Biochemist: The target is a WXG100 family type VII secretion target from a Microthrixaceae bacterium: MAQLGLDPEQMTQLSKTMKTEADSMDASAKKIDSKLRSAWWKGKDADKFRGDWEGRHRKALNDAARLLRDAAEHITRQVSEQNQASGH

The starting minibinder has 94 residues: MSEEEEKDLFEELIELIKKAQQKKYLPNPSLVALLAILFAEVPFMPLFEDVKEIPEDDEDFDKELFEILENFVENRKKAFKKIIKQIKRLLKKE

Modelled complex:
């Protein structure tokens, strides 16, 4: 049996999971950023990690969350299109 | 989760992407989801390695900061496994 689309319930669950994980990444990035600003951690290792966080990792987390959220919304739209196509 | 288990799961994701591209019947949403997850997890690897290199016995290291970073790493590993399992289940239905 050829299937033109995937199981819409499983697609919806995947989309929901991706959105939840995107929200979790955003929350974690804010928590890490806030704690790095306030934590009493000094020295060469601290300077290196703060530099890497500010210069690379914070943006990577934000971009990843945006990518996951955008992909989840795309999946949700495809579920809607599949349901409409079955209306005939 | 060991480093070998993480590499096995990553290789499995690559194989899932190859299967999705070969089937022609797989809609763009499945390919978008696979690519989005690949691109979302790959940028985290440098952060995971940086967290591992934080000295555990650094007297000046803030315990709360370490817990936040360690929990983040563990939560991302769990999320990666969960999403891979959902994609595998999704792709088994033809």
């Amino acid at each position: 049996m050829a299937q033109l689309g995937l199981d819409p319930e499983q697609m919806t669950q995947l989309s929901k999971t991706m959105k939840t994980e995107a929200d979790s990444m955003d929350a974690s990035a804010k928590k890490i950023d806030s704690k790095l600003r306030s934590a009493w951690w000094k020295g060469k290792d601290a300077d290196k990690f703060r530099g890497d966080w500010e210069g690379r990792h914070r943006k990577a987390l934000n971009d990843a969350a945006r990518l996951l959220r955008d992909a989840a919304e795309h999946i949700t739209r495809q579920v809607s299109e599949q349901n409409q196509a079955s209306g005939h | 989760m060991s480093e070998e288990e993480e590499k096995d799961l990553f290789e499995e994701l690559i194989e899932l992407i190859k299967k999705a591209q070969q089937k022609k019947y797989l809609p763009n949403p499945s390919l978008v989801a696979l690519l989005a997850i690949l691109f979302a997890e790959v940028p985290f690897m440098p952060l995971f390695e940086d967290v591992k290199e934080i000295p555990e016995d650094d007297e000046d290291f803030d315990k709360e900061l370490f817990e936040i970073l360690e929990n983040f790493v563990e939560n991302r590993k769990k999320a990666f496994k969960k999403i891979i399992k959902q994609i595998k289940r999704l792709l088994k239905k033809e």

Where does it sit?

Structural biologist: Its second and third helices lie along the target's helices, and its connecting loop meets the target loop around W41. All the structures here are models, so every effect on binding is computed rather than measured.

Biochemist: Binder R76, in the third helix, forms a salt bridge with target E21 and packs against M25. How does R76D look for binding?

Structural biologist: Poor; predicted binding deteriorates. Aspartate puts a negative charge beside E21, probably turning attraction into repulsion.

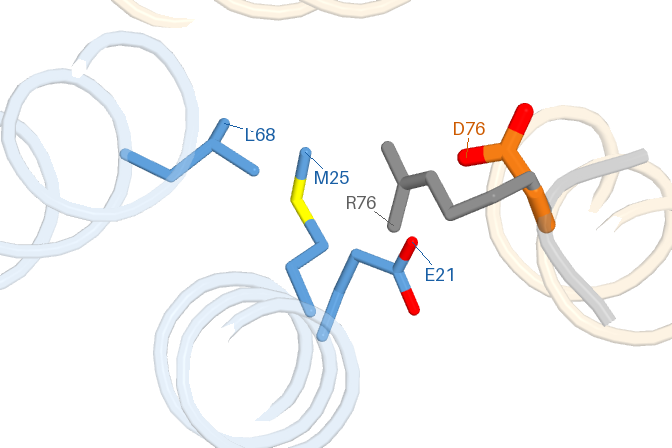
R76D near target E21 and M25, with the old side chain gray, the new one orange and the target blue. Here and below, any dashes link polar atoms that lie close in one sampled model; the description keeps to bonds found in a majority of the models.

Biochemist: Binder P29 rests on target M11, I75 and Q78, and binder I87 on L14. Could P29G/I87L weaken the interaction?

Structural biologist: Yes, the prediction is weaker. The binder shifts, with glycine only grazing A71 and leucine grazing L14. Lost packing is plausible, but neither mutation can be singled out.

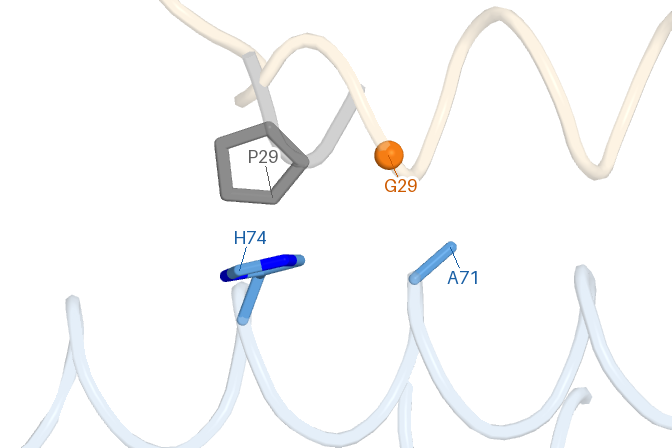
P29G near target A71 and H74, with the old binder overlaid on the new pose.

Biochemist: Binder F61, in the loop, contacts target W41, while binder E64 pairs with K35. Does F61Y/E64L still hold on as well?

Structural biologist: No, it is expected to hold far less well, and no reliable pose emerges. Either the added hydroxyl or the lost charge could contribute.

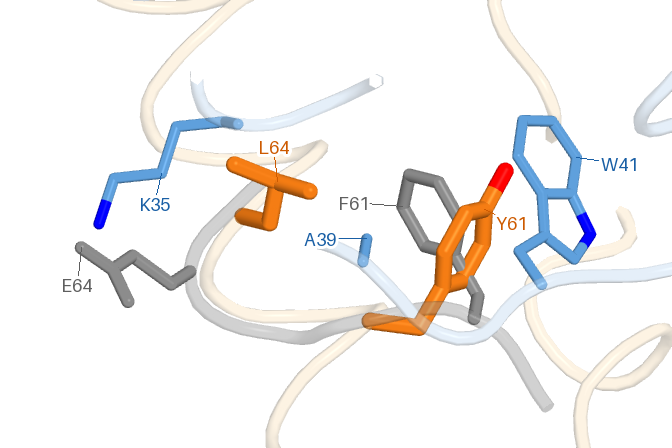
F61Y/E64L with target K35, A39 and W41.

Biochemist: Binder A79 sits against target E21. If we introduce A79L, should we expect improvement?

Structural biologist: No, expect a steep decline. The binder's placement becomes uncertain, perhaps because leucine is too bulky where the helices meet.

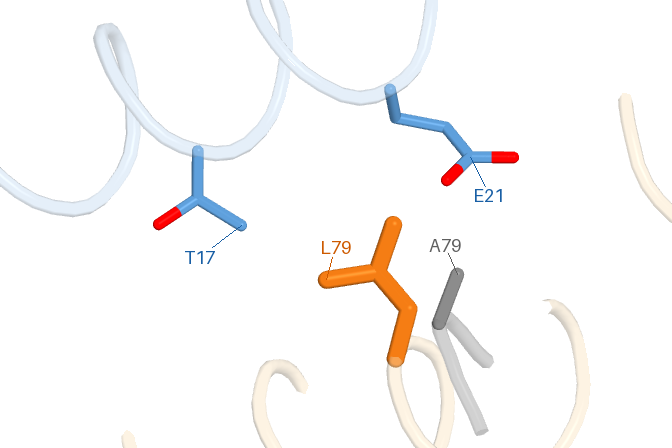
A79L beside target T17 and E21.

Biochemist: Binder loop residue D62 makes a salt bridge with target K35 and touches A39. Does D62E leave binding intact?

Structural biologist: No, predicted binding suffers badly, with no convincing arrangement. The charge is preserved, so the extra length may not suit this loop.

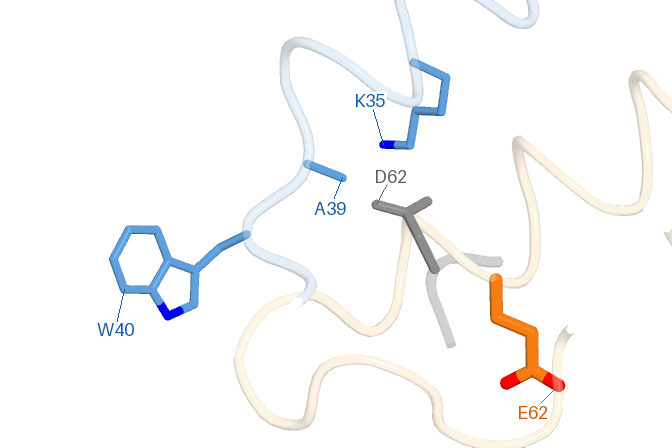
D62E with target K35, A39 and W40.

Biochemist: Nearby, binder D60 only brushes target W40 and W41. Does D60N make a better binder?

Structural biologist: No, it is predicted to be no different. Asparagine brushes those residues and K42, suggesting the charge matters little here.

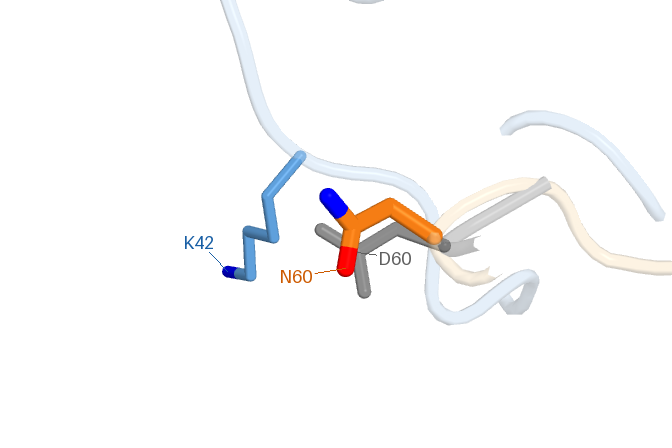
D60N near target K42.

Biochemist: Binder F61 leans on target W41, and binder I68 on K31, I32 and K35. How does F61I/I68L look?

Structural biologist: Promising; modelled binding improves, making this the new baseline. Both residues keep their partners, and binder D50 gains a salt bridge with target K48. The nonpolar surfaces may fit better, though the credit cannot be divided.

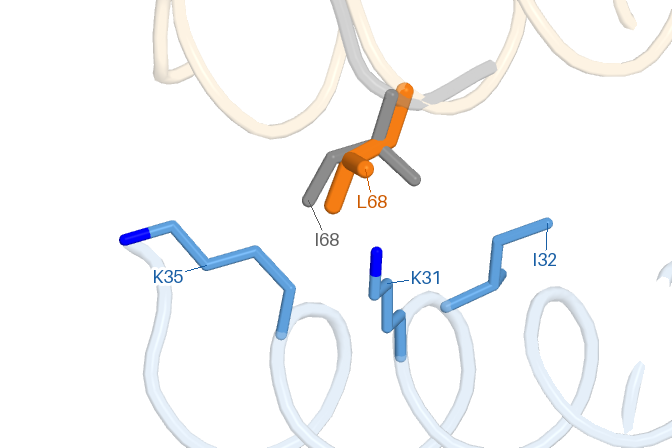
I68L against target K31, I32 and K35.

Biochemist: In the second helix, binder F44 contacts target M25, L61 and A64. Could F44L weaken the interaction?

Structural biologist: Unlikely; it should strengthen it, so it joins the baseline. Leucine packs against A60 and L61, where it may sit more easily than a ring. The predicted gain comes despite binder D62 losing its salt bridge to K35.

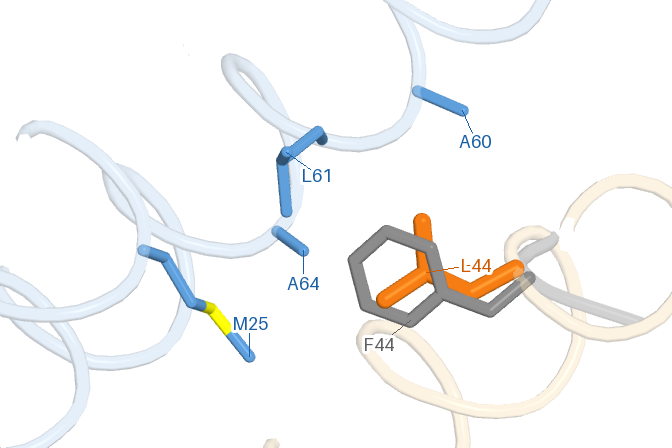
F44L among target M25, A60, L61 and A64.

Biochemist: Binder L47, in the same helix, lies against target F49 and H57. Does L47P hold on as well?

Structural biologist: No, its predicted hold is much weaker. Proline keeps only F49, the pose moves, and binder P29 loses target L6, M11 and I75. Proline lacks a backbone amide hydrogen and probably distorts the helix.

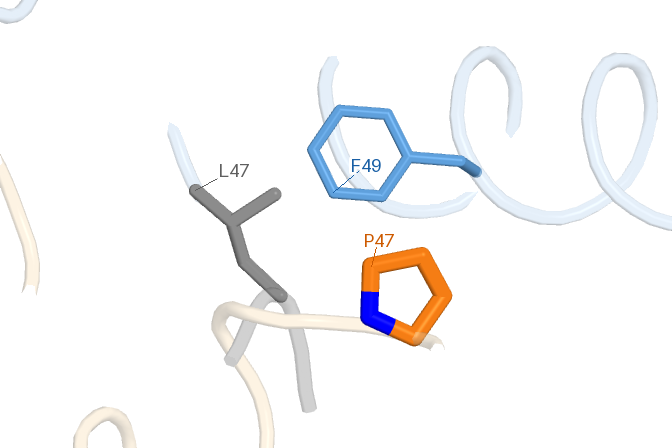
L47P near target F49, with the old binder superposed on the new pose.

Biochemist: At the binder's tail, K93 scarcely reaches target G5. Should we expect K93E to help?

Structural biologist: No, expect no meaningful change. Glutamate finds no lasting partner, so this position seems peripheral.

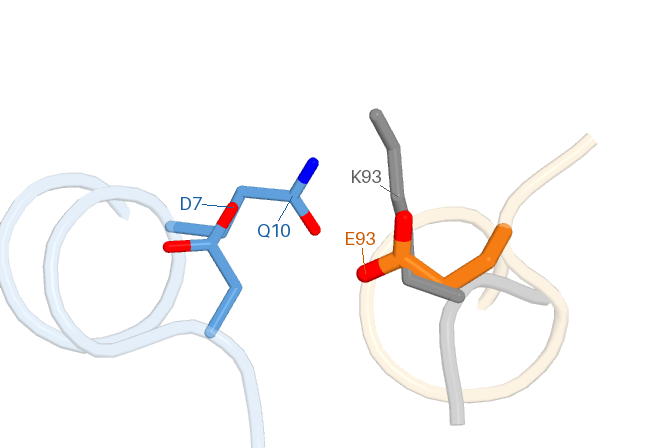
K93E near target D7 and Q10.

Biochemist: Binder I37, in the second helix, packs against target L68. Does I37V leave binding intact?

Structural biologist: Yes, essentially untouched in the prediction. The shorter valine hardly reaches L68, suggesting that contact contributes little.

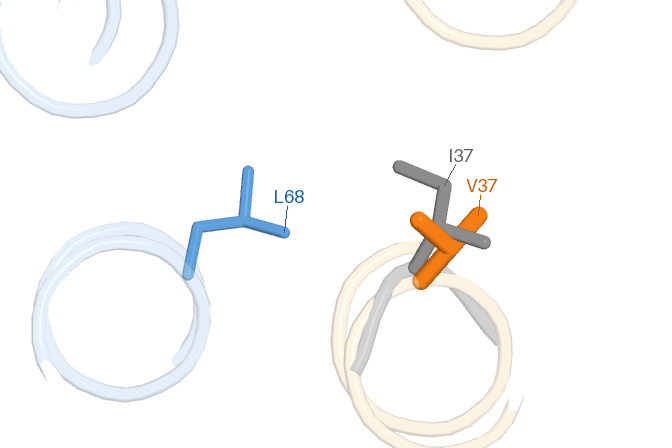
I37V beside target L68.

Biochemist: Binder L65, in the third helix, nestles among target K35, L36, A39 and W41. Does L65F make a better binder?

Structural biologist: No, computed binding is about the same. The ring keeps all but A39, although binder E64 loses its salt bridge to K35. This patch apparently accepts a larger hydrophobic residue.

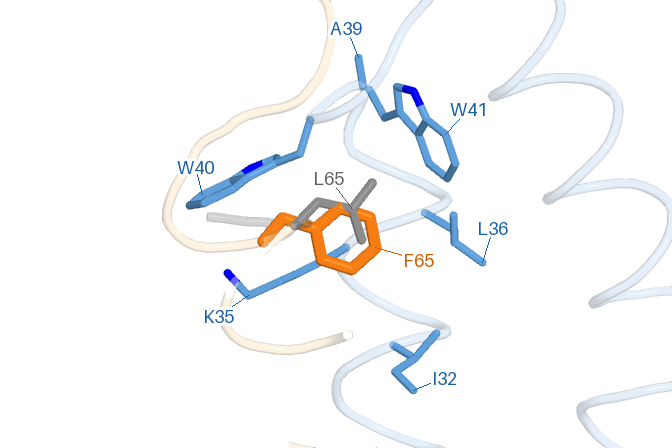
L65F among target K35, L36, A39 and W41.

Biochemist: Binder D50 pairs with target K48, touches F49, hydrogen-bonds to H57 and lies near the like-charged D52. How does D50E look?

Structural biologist: Unremarkable, with predicted binding unchanged. Glutamate preserves those interactions and presses closer to D52, so either acid seems to serve.

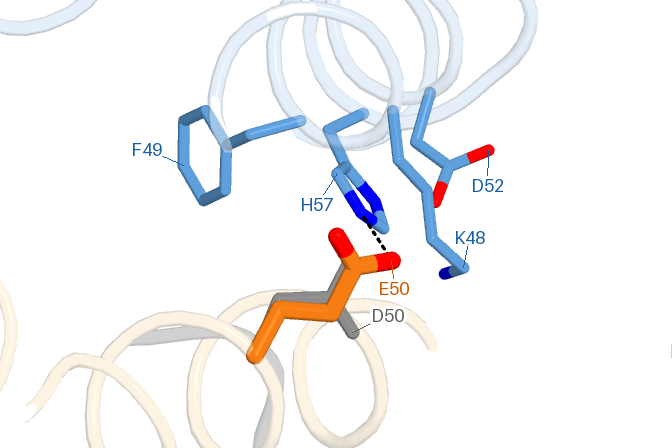
D50E with target K48, F49, D52 and H57.

Biochemist: Back to binder L65, against target K35, L36, A39 and W41. Could L65R weaken the interaction?

Structural biologist: Yes, the predicted loss is severe, and no trustworthy pose remains. Unlike leucine or phenylalanine, arginine would presumably bury a positive charge in a greasy patch beside K35.

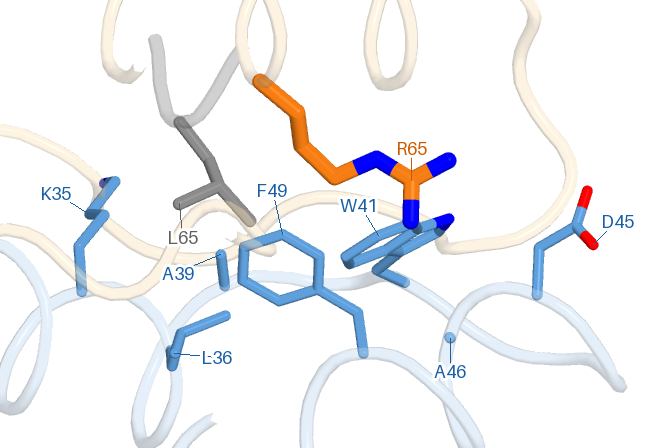
L65R near target K35, L36 and W41, with the variant laid onto the baseline's pose.

Biochemist: Binder E41, in the second helix, just skims target M25. Does E41Y hold on as well?

Structural biologist: Yes, and even better by prediction, so we carry it forward. Tyrosine packs against target E21 and M25 and hydrogen-bonds to E21. It likely helps by covering nonpolar surface and replacing an acid with a donor near that carboxylate.

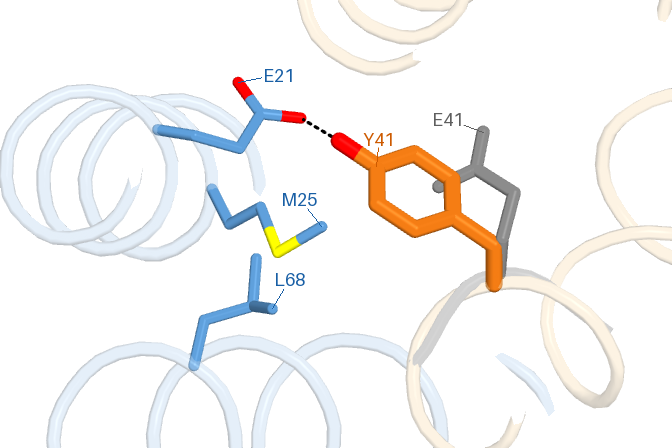
E41Y with target E21, M25 and L68.

Biochemist: In this baseline, binder I37 makes only glancing contact with target L68. Should we expect I37M to improve things?

Structural biologist: No, expect much the same binding. Methionine also just grazes L68; as with valine, the exact nonpolar shape seems unimportant.

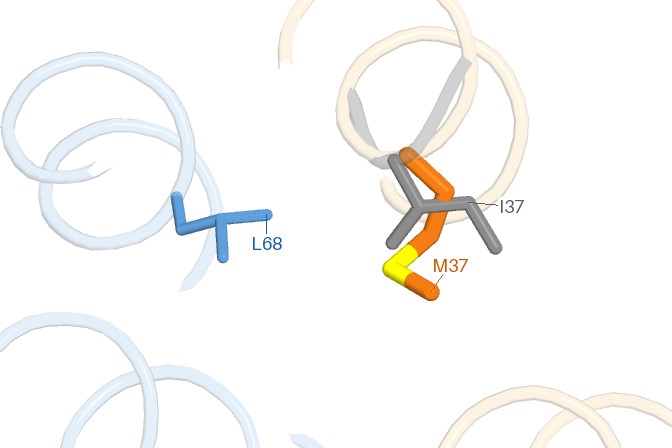
I37M near target L68.

Biochemist: In the third helix, binder K82 touches target T17, and binder L90 covers L6, Q10 and M11. Does K82E/L90M leave binding intact?

Structural biologist: Yes, modelled binding hardly moves. Glutamate largely lets go of T17, while methionine trades L6 for L14. Both may be tolerated, or their effects may cancel.

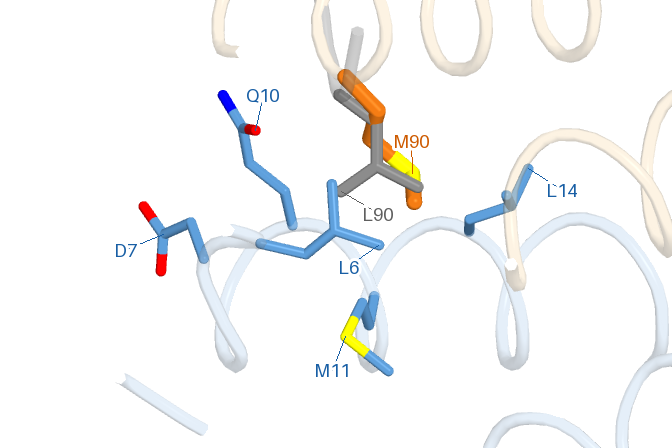
L90M among target L6, Q10, M11 and L14.

Biochemist: In the second helix, binder V32 contacts target A71 and H74, while binder F39 barely meets L67. Does V32L/F39I make a better binder?

Structural biologist: No, the prediction is no different. Leucine keeps both partners and isoleucine settles against L67, but binder L47 loses target F49, possibly offsetting any gain.

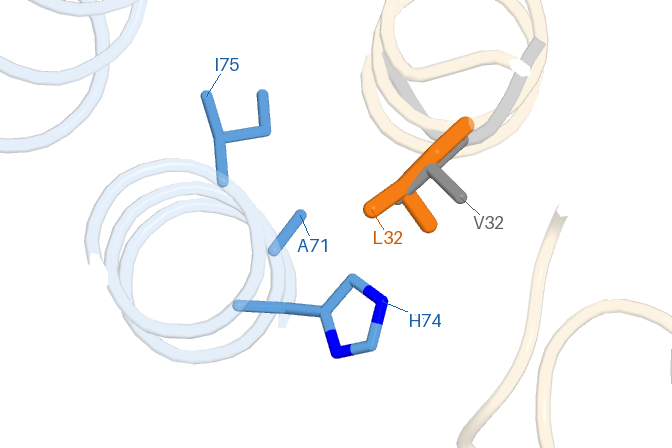
V32L against target A71, H74 and I75.

Biochemist: Which design comes out best?

Structural biologist: The baseline carrying E41Y/F44L/F61I/I68L. It has a confidently modelled interface and is predicted to bind far better than the start: MSEEEEKDLFEELIELIKKAQQKKYLPNPSLVALLAILFAYVPLMPLFEDVKEIPEDDEDIDKELFELLENFVENRKKAFKKIIKQIKRLLKKE

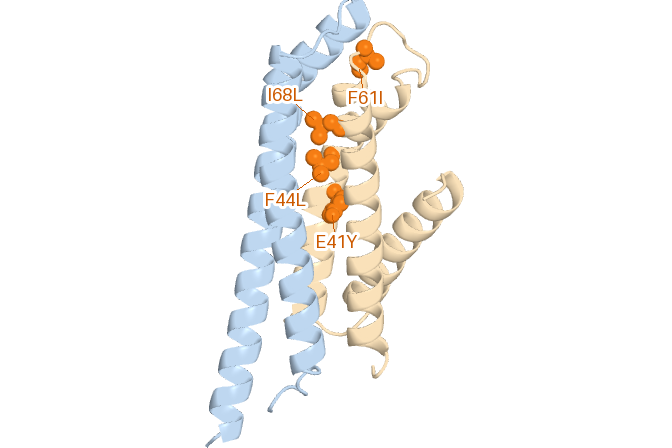
The final complex, with the target pale blue, the binder pale orange and the mutated side chains as orange spheres.

Biochemist: So what does this target want from a binder?

Structural biologist: The predictions favor a long nonpolar interface with well-placed polar partners. Binder L44 and L47 cover the target around L61 and F49. Binder I61 and L68, supported only as a pair, meet W41 and I32, and position 65 takes leucine or phenylalanine against L36 and W41. Target E21 is best served by binder R76's salt bridge and Y41's hydrogen bond, with a small alanine alongside at 79. Binder position 62 prefers aspartate to glutamate, whereas 37, 50, 60 and 93 tolerate the substitutions tried.

The models argue against an acid at binder position 76, bulk at 79, arginine at 65 and proline at 47, and against the combinations P29G/I87L and F61Y/E64L.